# Substitutions in a minibinder against a Pseudomonas DUF3077 protein

The target is a DUF3077 domain-containing protein from Pseudomonas, and the sequence used may represent just one domain. Its binding site is a largely helical surface where hydrophobic side chains and glycines lie beside polar and charged residues.

Target sequence: MTTPSWNSLLPGHQSMKTMSADELGAVEQASGDYLAVLANGISGIGHMLACTASNSETGISSSAVTDIGWMLESLGVLISNLSDTRNSADFLLTEVKVGE

Starting binder, 91 residues: DDDDDDDDDDDFKKELKRFLKKFKARLEKEYKQDKILKKAINKLKKEKDDDDENGEEIEKIERPLERQLRNTQEVIAIFEAIINILLIFLN

Modelled complex:
Amino acid sequence: MTTPSWNSLLPGHQSMKTMSADELGAVEQASGDYLAVLANGISGIGHMLACTASNSETGISSSAVTDIGWMLESLGVLISNLSDTRNSADFLLTEVKVGE
Amino acid sequence: DDDDDDDDDDDFKKELKRFLKKFKARLEKEYKQDKILKKAINKLKKEKDDDDENGEEIEKIERPLERQLRNTQEVIAIFEAIINILLIFLN
């Protein structure tokens, strides 16, 4: 199975080492904001799917559920990478402020 | 592990079980990180209590670990929610 490569789309640790404190703060904030959006969206989707599964006599095919499963797998990789990015930015931000 | 006498329903549930297994592995990794961070933070708190002269420096190391612990716990909650979604269709 091939997972999407979110690492190539997000700033890496080496790239973040060249960033200013303001840039690192922006990366930390954005990563946290995206994680919050994903958390709320997944919660909302879960609620809707639970309601549909409880009352659905038709309308959700096995292929639609499988497609959602693949989406969730890709989002799982993204969530892990966003968390790593936020933690790296926060760590580097702490080092910059201490070195000042 | 897999019994393929059934039709598309069996293949469908196998795929969901595969997703579930992957998210349980992700969640287990986060639980391990949570435990490691808690141990490190507790060790630093003991060192801070035992060393009045270096307390401020120990706090500077401790704060980022506490933020990382909070962040780890947020990710745990997301992966638990995803697992609950997958279980809706396996039960």

The binder meets this site with two helices. Each candidate is made from the incumbent, the best design so far, and compared with it. All structures and effects on binding are computed predictions; none is measured.

## Candidate 1: E74A and I82V

Q: Is the binder predicted to bind the target better with E74A and I82V?

A: No, worse, so the incumbent stays. On binder helix 2, Ala74 cannot make the salt bridge that Glu74 forms with target Arg86. Val82 still touches target Ile42 and Leu72, but with a smaller side chain. Either loss could matter, and a new hydrogen bond from binder Asn71 to target Ser83 does not compensate.

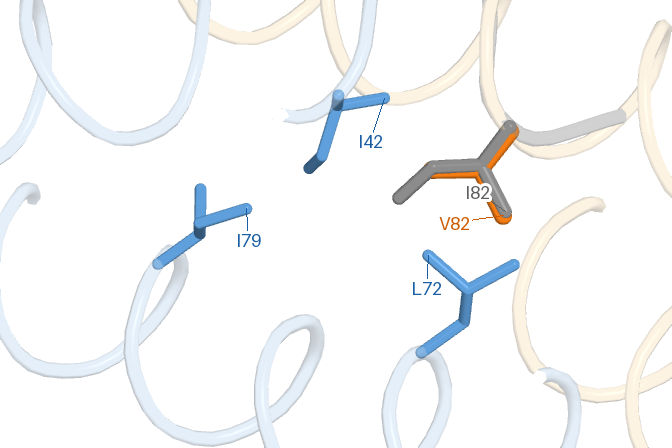
I82V near target Ile42, Leu72 and Ile79, with the old side chain gray, the new one orange and target residues blue. Here and below, any dashes link polar atoms that lie close in one sampled model; a bond that most other predictions lack is treated as absent in the text.

## Candidate 2: F79L and I85L

Q: Briefly, what is the predicted effect of F79L and I85L on binding?

A: They impair it severely and are dropped. In the incumbent's helix 2, Phe79 rests on target Ile79 and Ile85 on target Gly46. Leucine removes the ring at one position and shifts the branching at the other. The candidate has no reliable placement on the target, so its contacts cannot apportion blame.

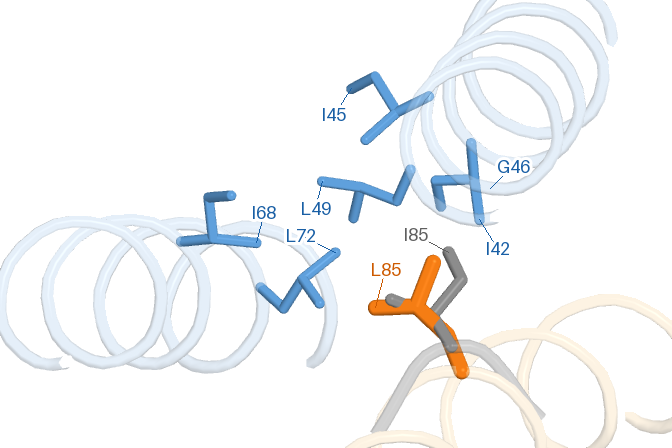
I85L beside target Ile42, Gly46, Leu49 and Leu72.

## Candidate 3: R18M and F23Y

Q: Is the modelled interaction likely to be reinforced by R18M and F23Y?

A: No, likely undermined, and neither is kept. On binder helix 1, Met18 only grazes target Trp70, against which Arg18 packs, although binder Glu15 steps in there. Tyr23 hydrogen-bonds to the backbone of target Leu72 and Gly76 but loses Phe23's contact with target Glu73. Added hydrogen bonds need not mean a better fit.

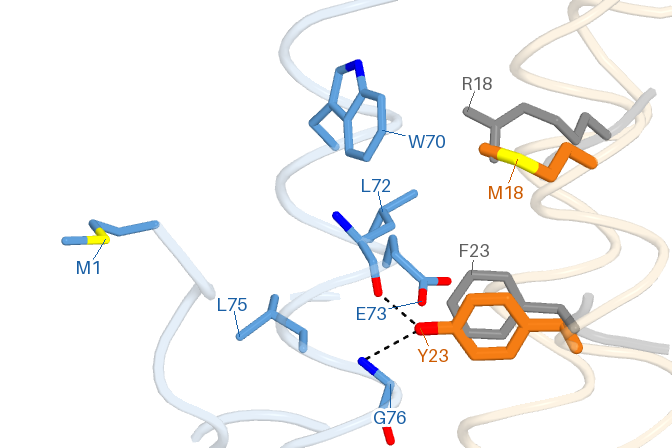
F23Y and R18M with target Trp70, Leu72, Glu73 and Gly76.

## Candidate 4: V75A

Q: Evaluate V75A: is the predicted binder better, worse or equivalent?

A: Much worse, and it is discarded. Val75, on binder helix 2, packs against target Ile79. With alanine there, no dependable complex emerges. This lone substitution suggests that valine's two methyl groups fill space the hydrophobic interface needs filled.

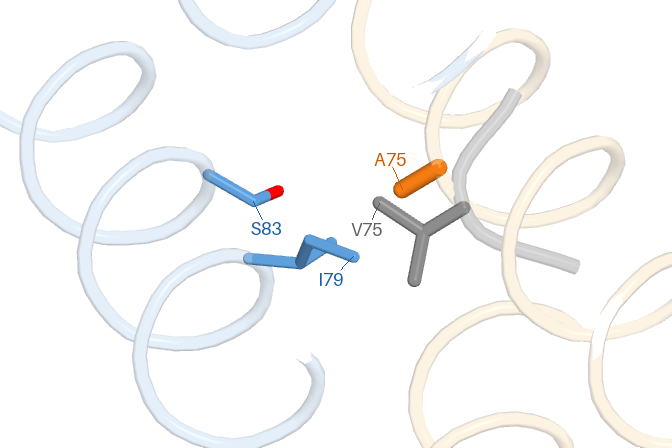
V75A next to target Ile79 and Ser83.

## Candidate 5: R67H and V75A

Q: After R67H and V75A, is the binder expected to bind more or less avidly?

A: Far less avidly, it seems, so the incumbent stands. Arg67, on binder helix 2, forms a salt bridge with target Asp90, which the shorter, mostly neutral histidine would struggle to replace. The binding arrangement is again uncertain, but V75A does that alone, leaving the effect of R67H unknown.

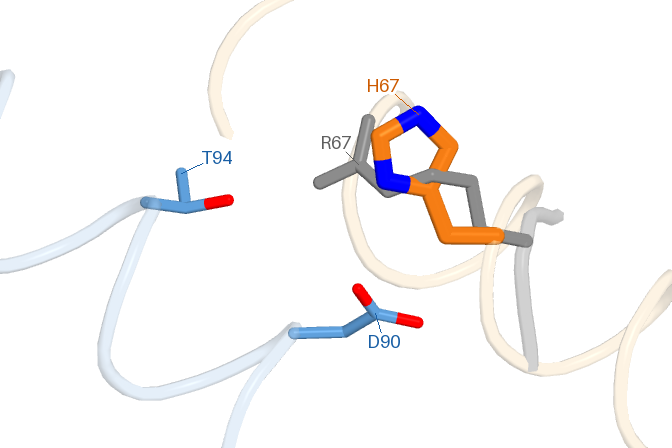
R67H facing target Asp90 and Thr94.

## Candidate 6: L16R and R26K

Q: Does the predicted binding improve with L16R and R26K?

A: No, it is about the same, and the incumbent remains. On binder helix 1, Arg16 keeps Leu16's contact with target Val65, plausibly through its hydrocarbon stem. Lys26 merely brushes target Gly76, Val77 and Ser80, whereas Arg26 packs on the first two. That looser contact seems tolerable in this pairing.

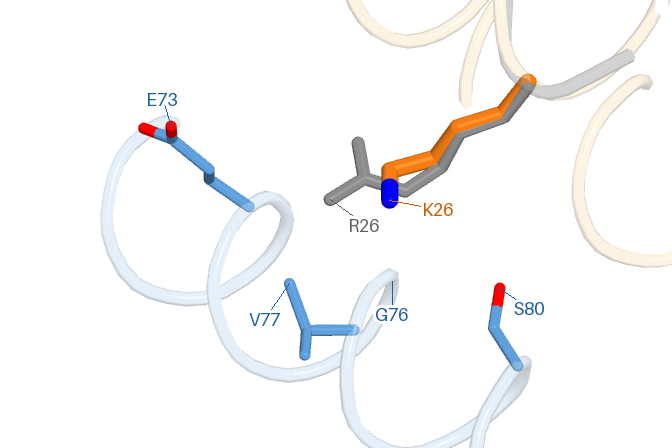
R26K near target Glu73, Gly76, Val77 and Ser80.

## Candidate 7: K60I and Q68R

Q: Briefly, what do K60I and Q68R do to modelled binding?

A: They improve it, and this candidate becomes the incumbent. Both lie on binder helix 2. Neither Lys60 nor Ile60 touches the target consistently, and Arg68 packs on target Asn87 just as Gln68 does. The contacts do not explain the gain or show which substitution supplies it.

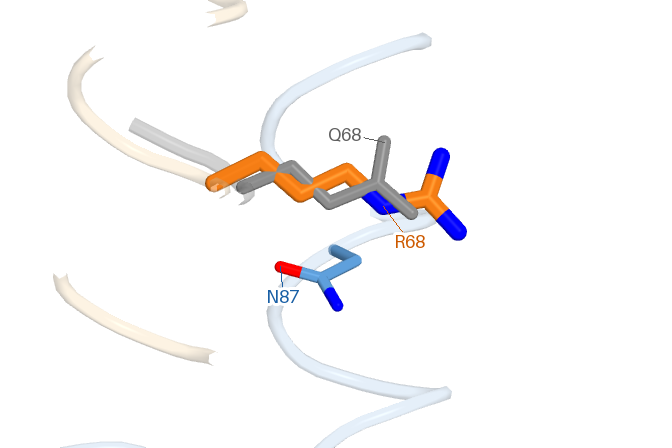
Q68R beside target Asn87.

## Candidate 8: F19W and F23Y

Q: Are F19W and F23Y likely to reinforce the predicted interaction?

A: No, they likely undermine it badly, and both are rejected. On binder helix 1, Trp19 retains Phe19's contacts with target Gly69, Trp70 and Glu73. Tyr23 again hydrogen-bonds to the target backbone but now packs only on Gly76. Binder Phe12, Leu16 and Arg18 all lose contacts, suggesting that the larger rings displace this helix.

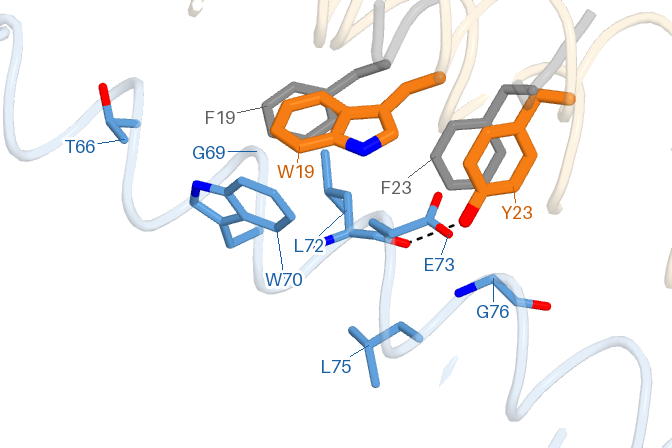
F23Y and F19W with target Gly69, Trp70, Leu72, Glu73 and Gly76.

## Candidate 9: F79M and I85L

Q: Evaluate F79M with I85L: a better, worse or equivalent binder in prediction?

A: A far worse binder, so nothing is carried forward. The helix 2 contacts with target Ile79 and Gly46 are again at stake, and no trustworthy pose results. Flexible methionine does not rescue the pairing. Both this candidate and candidate 2 lose the ring and carry I85L, so either cause remains possible.

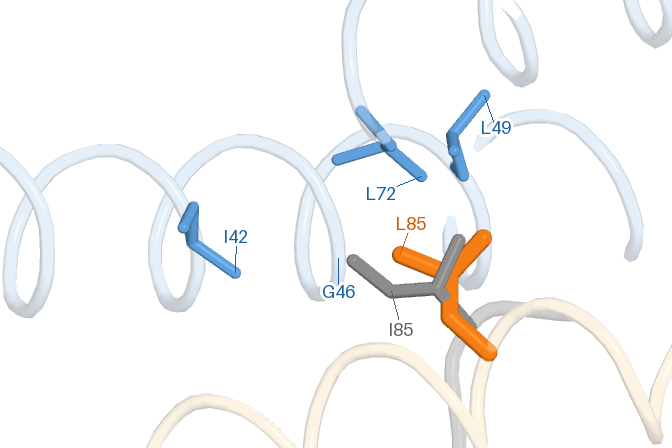
I85L among target Ile42, Gly46, Leu49 and Leu72.

## Candidate 10: F23L and R26Q

Q: With F23L and R26Q, is modelled binding more or less avid?

A: Much less avid, it seems, and the incumbent holds. In its helix 1, Phe23 covers target Leu72, Glu73 and Gly76, while Arg26 touches target Val77 and hydrogen-bonds to Ser80. Both replacements are smaller and may not reach these partners, though the candidate's position is too uncertain to tell.

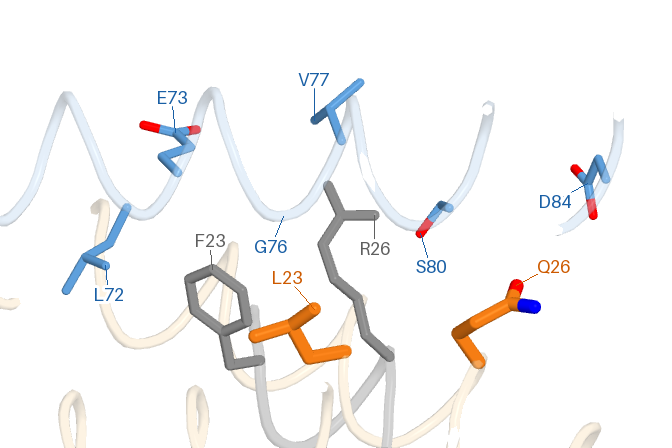
R26Q and F23L near target Leu72, Glu73, Gly76, Val77 and Ser80.

## Candidate 11: K22Y

Q: Is the binder expected to bind the target better with K22Y?

A: No, worse, so Lys22 stays. This helix 1 lysine forms a salt bridge with target Glu73. Tyrosine preserves the packing but has no positive charge, which probably accounts for the decline. Binder Leu16 also loses touch with target Val65.

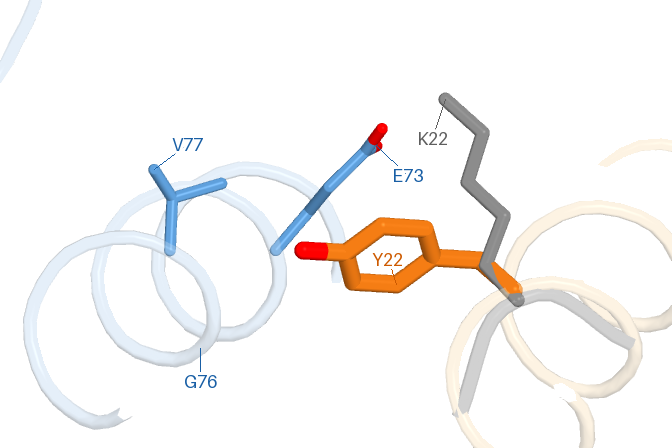
K22Y beside target Glu73, Gly76 and Val77.

## Candidate 12: F12A

Q: Briefly, how does F12A affect predicted binding?

A: It improves it, giving a new incumbent. Phe12, early in binder helix 1, touches target Ser62 and Val65, whereas Ala12 touches only Ser62. Elsewhere, binder Arg26 gains a salt bridge with target Glu73 as Arg18 loses one, and binder Ile85 and Leu86 reach target Leu72. Removing the ring may let both helices settle more favorably.

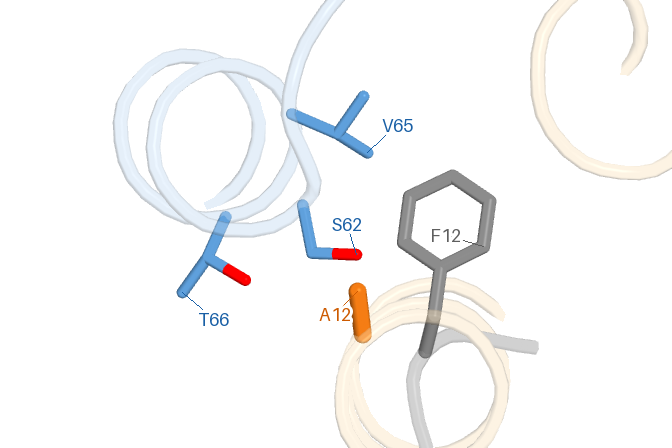
F12A with target Ser62, Val65 and Thr66.

## Candidate 13: F23S

Q: Is F23S likely to reinforce the computed interaction?

A: No, it likely undermines it greatly and is not kept. Ser23 makes no lasting contact where Phe23 covers target Leu72, Glu73 and Gly76. Along binder helix 1, Ala12, Leu16 and Phe19 also lose contacts, and Glu15 approaches the like-charged target Glu73. The phenyl ring appears to anchor this helix, perhaps by lying close over the glycine.

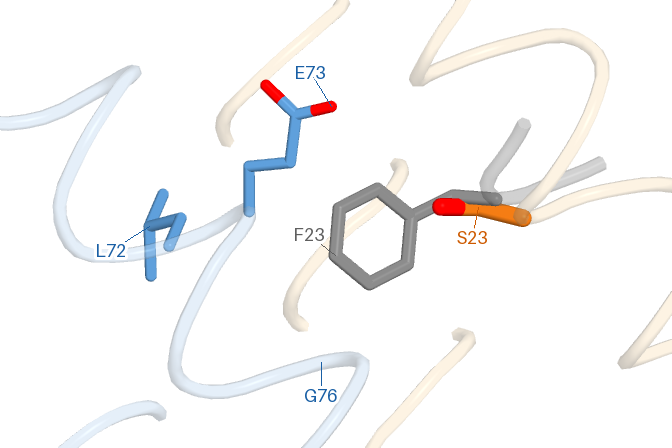
F23S opposite target Leu72, Glu73 and Gly76.

## Candidate 14: L16K and F19L

Q: Evaluate L16K with F19L: is the modelled binder better, worse or equivalent?

A: Far worse, and the incumbent is retained. On binder helix 1, Lys16 scarcely reaches Leu16's partner, target Val65. Leu19 keeps target Glu73 but loses Gly69 and Trp70. Since arginine is tolerated at position 16 in candidate 6, the missing ring is the likelier cause, although it is not tested alone.

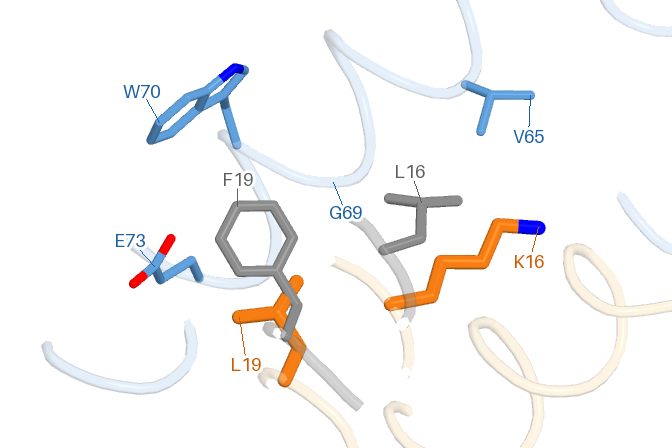
F19L and L16K with target Val65, Gly69, Trp70 and Glu73.

## Candidate 15: I60L and P64Y

Q: After I60L and P64Y, is the binder predicted to bind more or less avidly?

A: More avidly, it seems, and this becomes the incumbent. On binder helix 2, Ile60 only skims target Val98, while Leu60 packs on Lys97 and Val98. Pro64 touches target Thr94, and Tyr64 extends that contact to Asp90 and Phe91. The ring covers more surface, and replacing proline may also steady the helix.

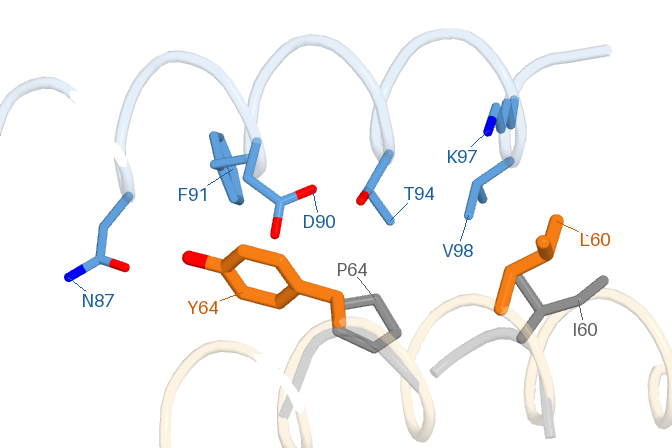
P64Y and I60L with target Asp90, Phe91, Thr94, Lys97 and Val98.

## Candidate 16: N42K and L60I

Q: Do N42K and L60I make the predicted binding better?

A: No, about the same, so neither is adopted. Position 42, on binder helix 1, has no persistent target contact as asparagine or lysine. On helix 2, Ile60 preserves the packing on target Lys97 and Val98, consistent with the similar outcome.

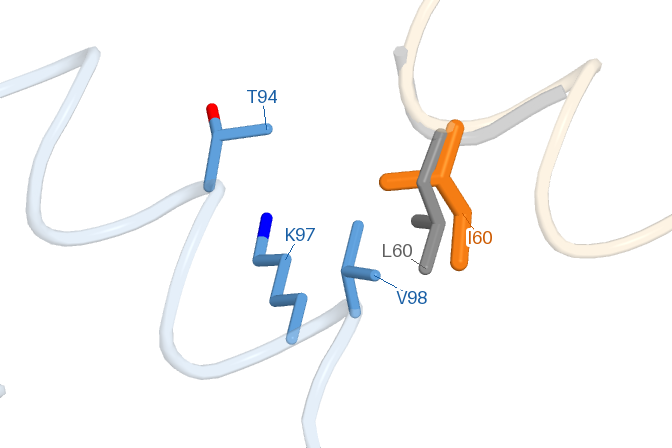
L60I near target Thr94, Lys97 and Val98.

## Candidate 17: L60I

Q: Briefly, what does L60I alone do to computed binding?

A: It has essentially no effect, and Leu60 stays. Binder Ile60 touches target Val98 but not Lys97, and binder Glu57 loses its contact with Val98. Because this reversal costs so little, P64Y probably supplies the gain in candidate 15.

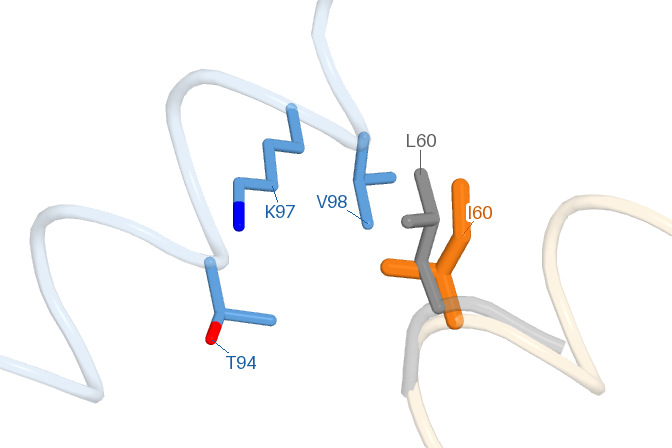
L60I beside target Thr94, Lys97 and Val98.

## Candidate 18: R68K and F79Y

Q: Is the predicted interaction likely to be reinforced by R68K and F79Y?

A: No, likely left as is, and the incumbent continues. On binder helix 2, Lys68 keeps arginine's charge and its contact with target Asn87. Tyr79 still packs on target Ile79 and adds packing and a backbone hydrogen bond at Gly76, which binder Arg26 stops touching. The hydroxyl seems to fit without clear benefit.

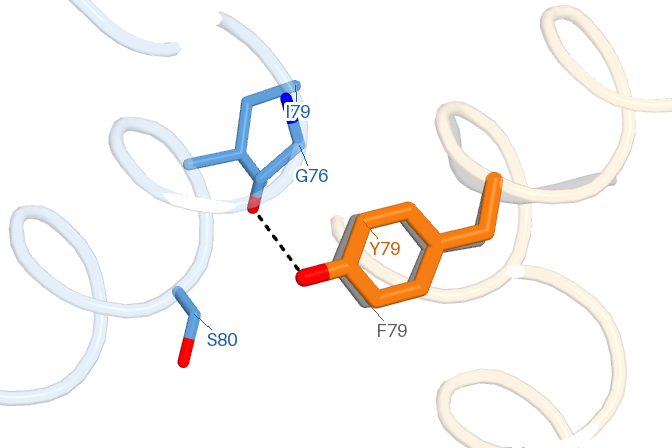
F79Y with target Gly76, Ile79 and Ser80.

## Candidate 19: E30F

Q: Evaluate E30F: is the binder expected to be better, worse or equivalent?

A: Equivalent, so Glu30 remains. This helix 1 glutamate makes no regular target contact, and Phe30 only glances off target Ser80 and Ser83. These small polar residues probably offer the ring little to pack against.

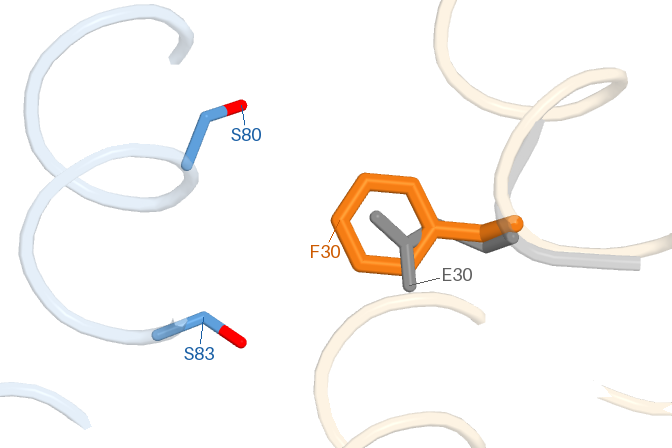
E30F near target Ser80 and Ser83.

## The resulting design

The best design is candidate 15, which differs from the start by F12A, K60L, P64Y and Q68R. It is predicted to bind far better than the starting binder, with a confidently modelled interface.

Final sequence: DDDDDDDDDDDAKKELKRFLKKFKARLEKEYKQDKILKKAINKLKKEKDDDDENGEEIELIERYLERRLRNTQEVIAIFEAIINILLIFLN

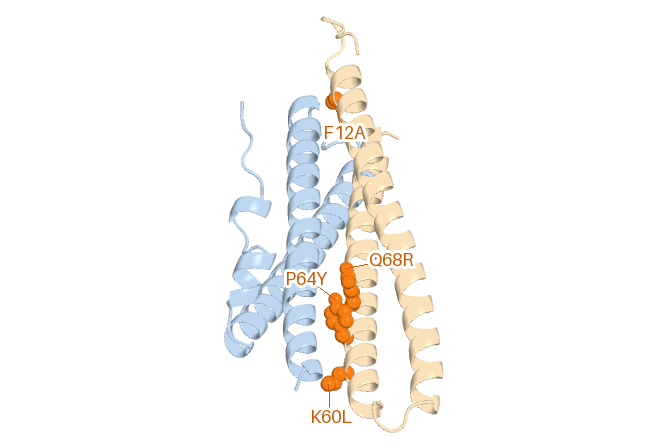
The whole final complex, with the target pale blue, the binder pale orange and side chains that differ from the start as orange spheres.

## What this target wants

On binder helix 1, the predictions favor Phe19 and Phe23 over the target stretch from Gly69 to Gly76. Every candidate that enlarges or shrinks either ring fares worse, though only F23S is tested alone. They also favor a positive Lys22 facing target Glu73, and alanine over phenylalanine at position 12.

On binder helix 2, they favor Val75 against target Ile79, an aromatic ring at binder position 79, and Tyr64 beside target Phe91. Binder Ile82, Ile85 and the Glu74 salt bridge to target Arg86 are worth preserving, although the evidence comes from paired substitutions. Binder Arg67 pairs with target Asp90, but its importance is unresolved. Position 60 accepts leucine or isoleucine, and position 68 appears to accept arginine or lysine.

The predictions argue against trimming the hydrophobic core, removing charges that pair with the target, or assuming that an extra ring or hydrogen bond will help.